Designing a minibinder for a Shewanella zinc-binding protein

Target, possibly one domain of the full protein: MNQIINNGDLPLVYSCSGSSNVAQLANSLAIELNALGIAEMSCISGVGGNVRPLVKLAKSGRPIIAIDGCPLSCSASCLNQHNIKATHHFELTNTMNLQKRQYNQCSQTDLQSALAMIISKISD

Starting binder, 93 residues: GEDEEDEEIEREMERLIDELEDEEDEEKIAEILKKFMKLMLKDSKRNKGDYKKNEKAFRLFAKFIVKFAKKFKKSKALKKKFEKELKKFMKAQ

The target site is largely helical, comprising Glu32, Leu36, Met96 and the stretch from Gln108 to Lys121, with Ile38, Ser123 and Asp124 in loops. The binder faces it mainly with helices 3 and 4. All structures and binding effects here are computed, not measured. Each candidate makes replacements in the working design, the best binder so far.

1. Problem: What follows from F58I, F61W and V66I in helix 3? Solution: They are predicted to impair binding severely. Ile58 loses the phenylalanine's contacts with target Glu32 and Gln108, suggesting too little reach. Trp61 adds a hydrogen bond to the backbone of target Gln112, and Ile66 trades target Leu36 for Ile38 and Ile119.

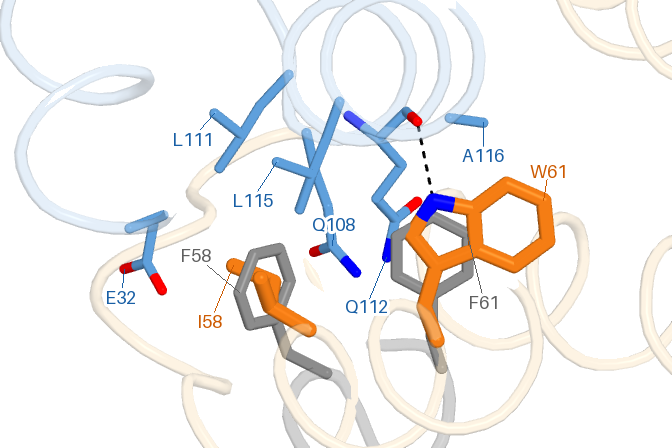
F58I and F61W near target Glu32, Gln108 and Gln112, with old side chains gray, new ones orange and target residues blue. Dashes in these pictures mark polar contacts in a single prediction; only those that persist from model to model count as bonds in the text.

2. Problem: How do A69P, K70M and Q93N fare? Solution: Predicted binding is essentially unchanged, and they are not kept. Position 69 still only grazes the target, and 70 has no lasting contact. In the terminal loop, Asn93 rests against target Thr109 without glutamine's hydrogen bond, which seems dispensable.

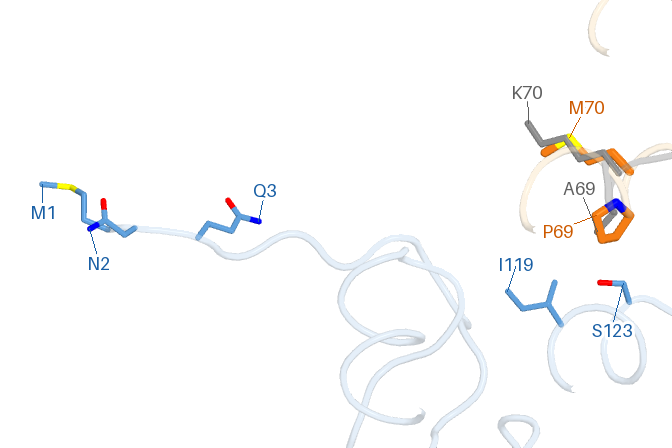
A69P and K70M near target Ile119 and Ser123.

3. Problem: What about F58D, V66P and Q93H? Solution: The set is predicted to destabilize the complex greatly, leaving no reliable docking. Aspartate would put negative charge where a ring met target Glu32 and Leu111, and proline may disrupt helix 3.

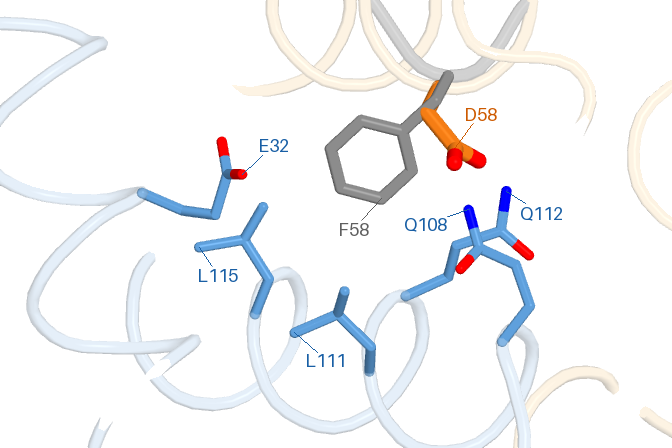
F58D, overlaid on the earlier pose, near target Glu32 and Leu111.

4. Problem: What is the effect of S44N, A57G and K71F? Solution: They are predicted to boost binding and enter the working design. In helix 2, Ser44 only brushed target Thr109; the longer Asn44 lies against it and hydrogen-bonds to target Gln112. That amide plausibly helps, since positions 57 and 71 make no sustained target contact, but its effect is not isolated.

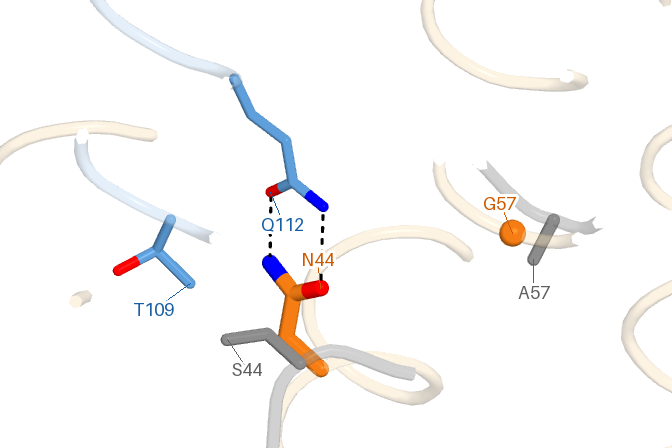
S44N and A57G with target Thr109 and Gln112.

5. Problem: How do V66K, K79L and M90D compare? Solution: They are expected to reduce affinity. Lys66 gains a hydrogen bond to the backbone of target Leu36. In helix 4, however, Leu79 forfeits the salt bridge to target Asp124, and Asp90 exchanges packing against target Met96 and Ser113 for a hydrogen bond to the serine. The new bonds may not repay these losses.

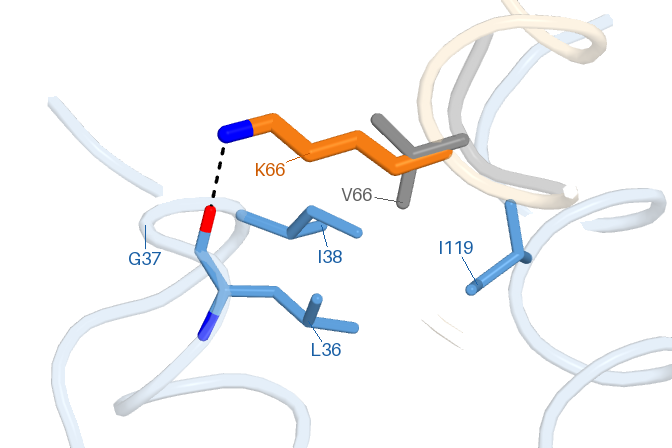
V66K beside target Leu36 and Ile38.

6. Problem: What happens with F61Y, V66L and K79E? Solution: The combination is computed to be highly unfavorable. Glu79 brings negative charge close to target Asp124, probably turning attraction into repulsion. Tyr61 hydrogen-bonds to the backbone of target Gln112 but leaves Ala116. Leu66 broadens its nonpolar contacts to target Ile38 and Ile119 without rescuing the set.

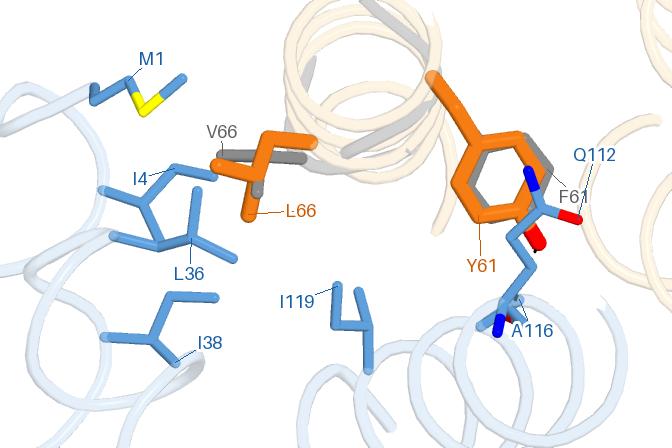
V66L and F61Y near target Leu36, Ile38, Gln112 and Ile119.

7. Problem: What do F58W, F72L and E83R do? Solution: They are predicted to diminish binding sharply, and no dependable pose emerges. Tryptophan may be too bulky for Phe58's place among target Glu32, Leu111, Gln112 and Leu115, though the other replacements, both facing target Ser120, could contribute.

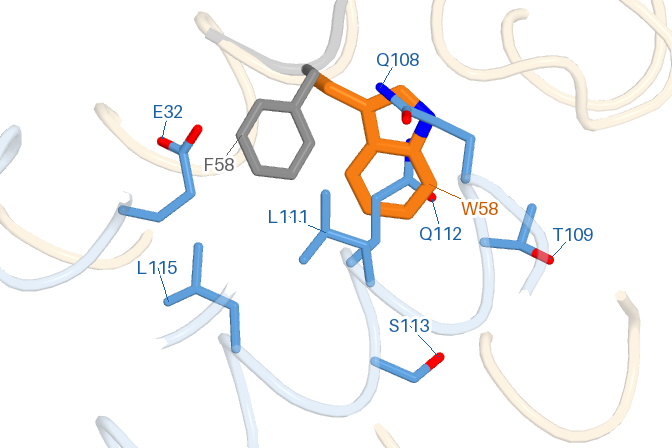
F58W, overlaid on the earlier pose, near target Leu111, Gln112 and Leu115.

8. Problem: How does the binder respond to Y51D, I65N and F89H? Solution: These are expected to reduce affinity greatly. Asn65 still meets target Ala116 and Ile119, but burying a polar amide against them is probably costly. His89 converts packing against target Gln112 into a hydrogen bond and touches Thr109. Position 51 has no regular partner before or after.

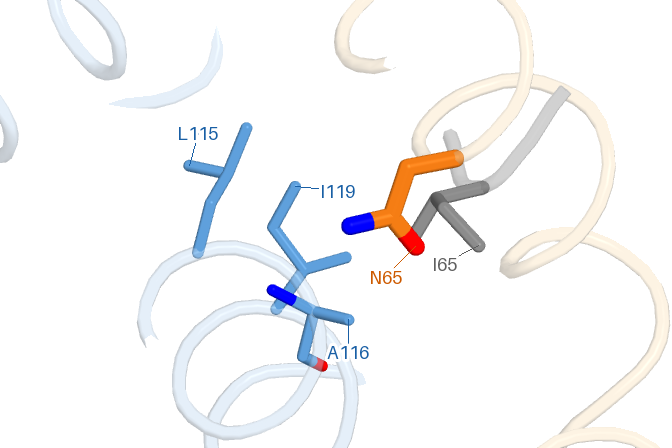
I65N beside target Ala116 and Ile119.

9. Problem: What comes of A62R, V66A and F72Y? Solution: They are predicted to destabilize the complex severely, with no trustworthy placement. Ala62 and Val66 both lay against target Leu36, so a long charged side chain at one and a shortened one at the other may spoil that nonpolar fit.

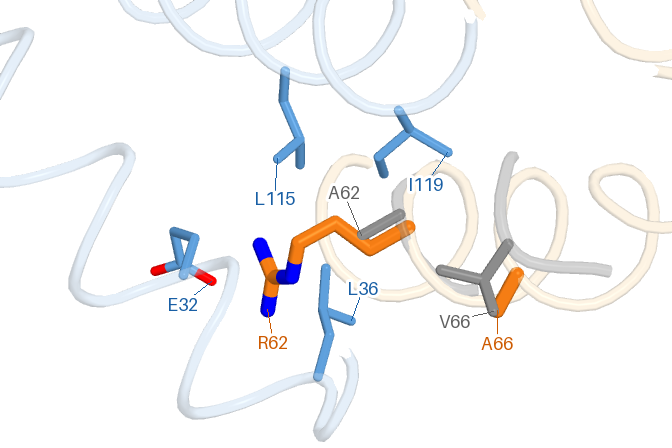
A62R and V66A, overlaid on the earlier pose, near target Leu36.

10. Problem: How does the set F61Y, F72Y and K73H perform? Solution: It is predicted to impair binding heavily. Tyr61 again gains the backbone bond to target Gln112 and loses Ala116. Tyr72 keeps target Ser120 but not Ser123, and His73 scarcely reaches target Asp124, which lysine lay against. Looser packing may be responsible.

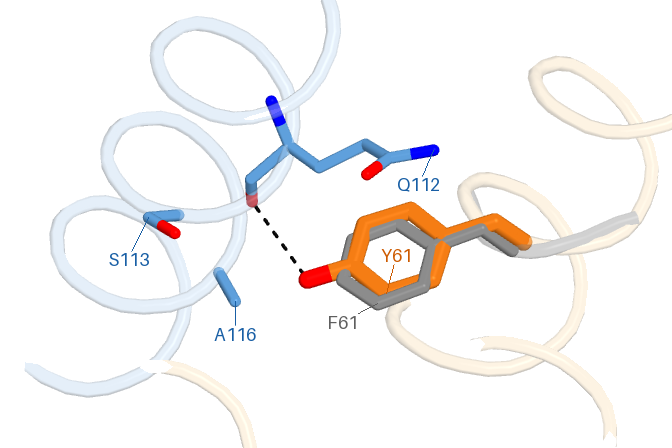
F61Y near target Gln112 and Ala116.

11. Problem: What if F61Y accompanies E83D and L86F? Solution: The result is computed to be strongly unfavorable. Tyr61 behaves as before, Asp83 loses a marginal contact with target Ser120, and Phe86 trades target Met117 for Ser113. Binder Lys79 also loses its salt bridge. The recurring pattern casts suspicion on Tyr61, though it is never tested alone.

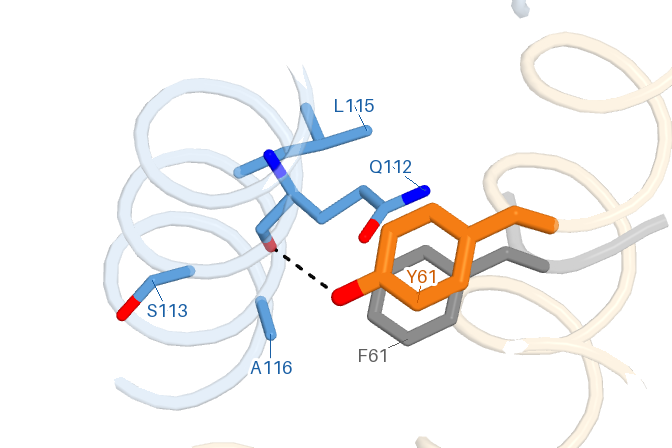
F61Y with target Gln112, Ser113 and Ala116.

12. Problem: Where do F61L, V66K and F72L lead? Solution: They are predicted to diminish binding drastically, and the docking becomes uncertain. Leucine may not fill Phe61's space against target Gln112 and Ala116, while Lys66 would add charge beside target Leu36. The individual effects cannot be separated.

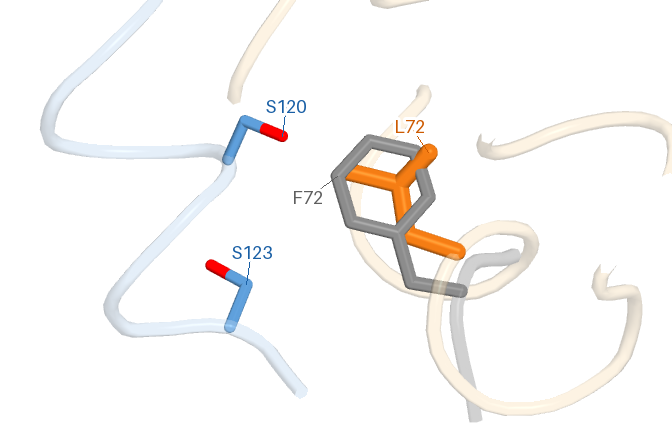
F72L, overlaid on the earlier pose, near target Ser120 and Ser123.

13. Problem: What results from D6S, N54E and M90K? Solution: Expected affinity stays about level, so the working design stands. Lys90 preserves methionine's packing against target Met96 and Ser113, presumably through its long hydrocarbon stem. Glu54 makes closer contact with target Gln108, including a backbone hydrogen bond, while position 6 in helix 1 stays off the interface.

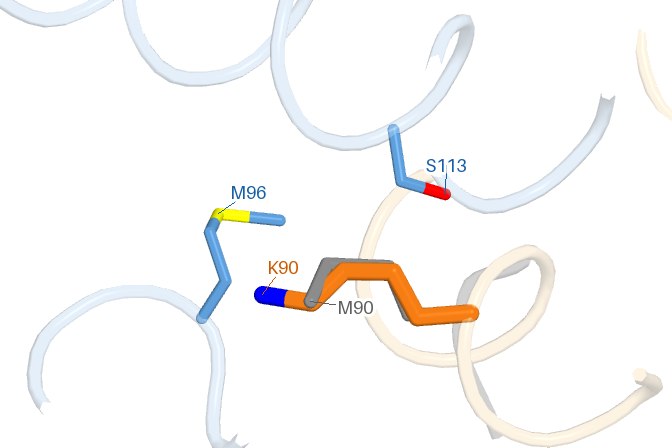
M90K beside target Met96 and Ser113.

14. Problem: What about F61L, K79L and M90E? Solution: Together they are predicted to destabilize the complex greatly, and no credible pose is found. They remove the ring against target Gln112 and the charge paired with target Asp124, and introduce an acid near target Met96. Any of these could matter.

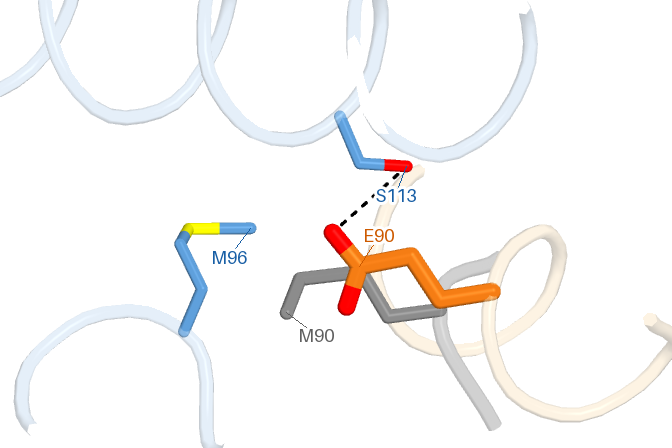
M90E near target Met96 and Ser113.

15. Problem: How do M40L, K79F and L86V fare? Solution: They are expected to reduce affinity sharply, leaving the binder's placement unresolved. Phenylalanine cannot form a salt bridge with target Asp124, and valine may fall short of target Ala116 and Met117. Binder Met40 had only skimmed target Gln112.

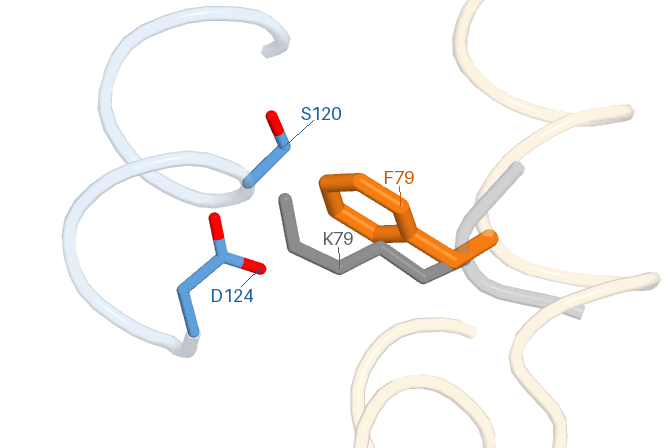
K79F near target Ser120 and Asp124.

16. Problem: What is the effect of Y51K, A62T and F72M? Solution: They are predicted to improve binding and join the working design. Thr62 keeps alanine's contact with target Leu36, Met72 retains target Ser120 but releases Ser123, and position 51 remains unengaged. Binder Lys73 now meets target Ser123, and binder Glu83 regains a hydrogen bond to target Ser120. Flexible methionine may let its neighbors settle, but no replacement can be credited alone.

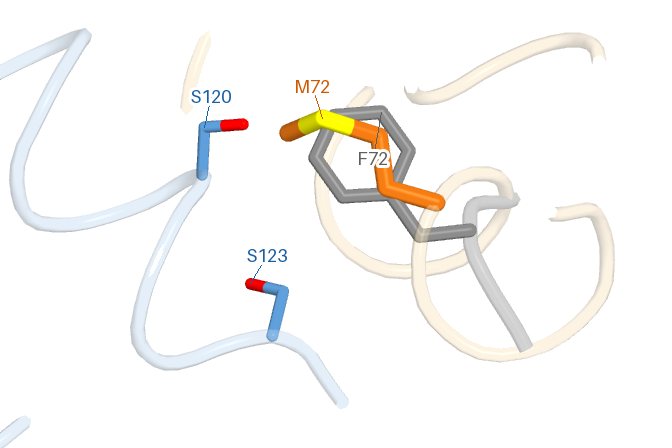
F72M beside target Ser120 and Ser123.

17. Problem: What follows from N44S, E83L and L86M? Solution: The set is computed to be very unfavorable. Ser44 gives up the hydrogen bond to target Gln112, Leu83 cannot make the one to target Ser120, and Met86 keeps target Ala116 but loses Met117. These losses probably add up.

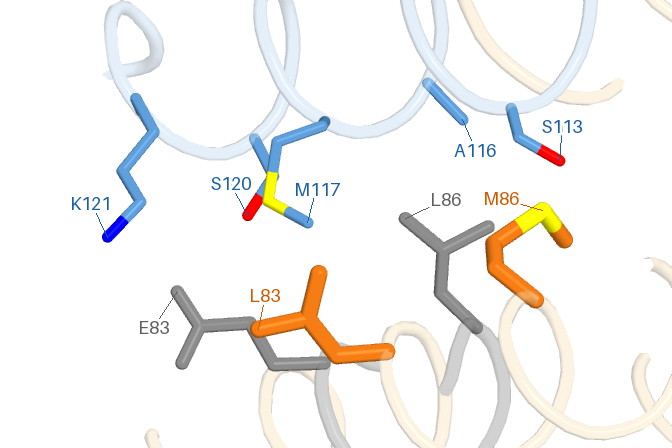
L86M and E83L near target Ala116, Met117 and Ser120.

18. Problem: How do F58Y, T62R and K79R compare? Solution: They are predicted to diminish binding. Tyr58 hydrogen-bonds to target Thr109 but leaves Glu32 and Leu111, and Arg62 abandons target Leu36 for Gln112 and Leu115. Arg79 keeps the salt bridge to target Asp124 but not the bond to the Ser120 backbone. Displaced helix 3 packing is a plausible cause.

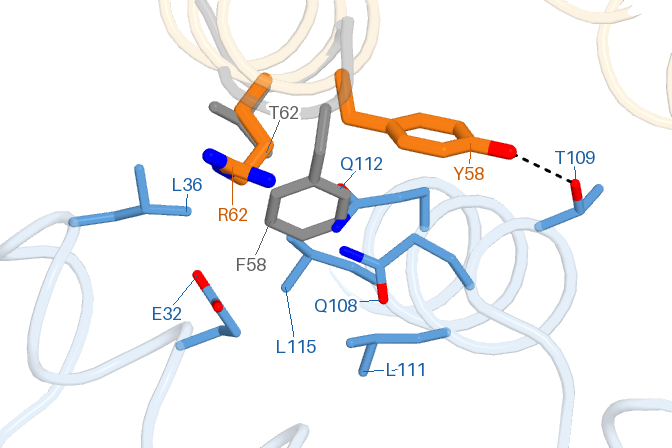
F58Y and T62R near target Leu36, Thr109, Leu111 and Gln112.

The best design is candidate 16, carrying S44N, Y51K, A57G, A62T, K71F and F72M. It has a confidently modelled interface and is predicted to bind far better than the start.

Final binder: GEDEEDEEIEREMERLIDELEDEEDEEKIAEILKKFMKLMLKDNKRNKGDKKKNEKGFRLFTKFIVKFAKFMKKSKALKKKFEKELKKFMKAQ

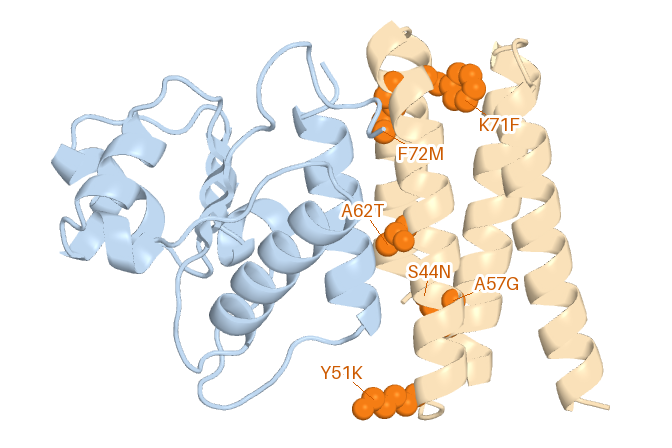
The final complex, target pale blue and binder pale orange, with side chains that differ from the start as orange spheres.

Because replacements came in groups, preferences at single positions are inferences. The predictions favor a nonpolar center: binder Phe58 against target Leu111 and Gln112, Phe61 against target Gln112 and Ala116, Ile65 against target Ala116 and Ile119, and Leu86 against target Ala116 and Met117. Target Leu36 suits compact side chains, Thr62 and Val66. Flexible Met72 fits against target Ser120, and a long methionine or lysine at 90 reaches target Met96.

Around that center, the predictions favor polar partners: binder Asn44 for target Gln112, Arg59 for target Glu32, Glu83 for target Ser120, and Lys79 for target Asp124. They argue against resizing the rings at 58 and 61, placing arginine at 62, putting acids at 79 or 90, and trading close packing for an extra hydrogen bond.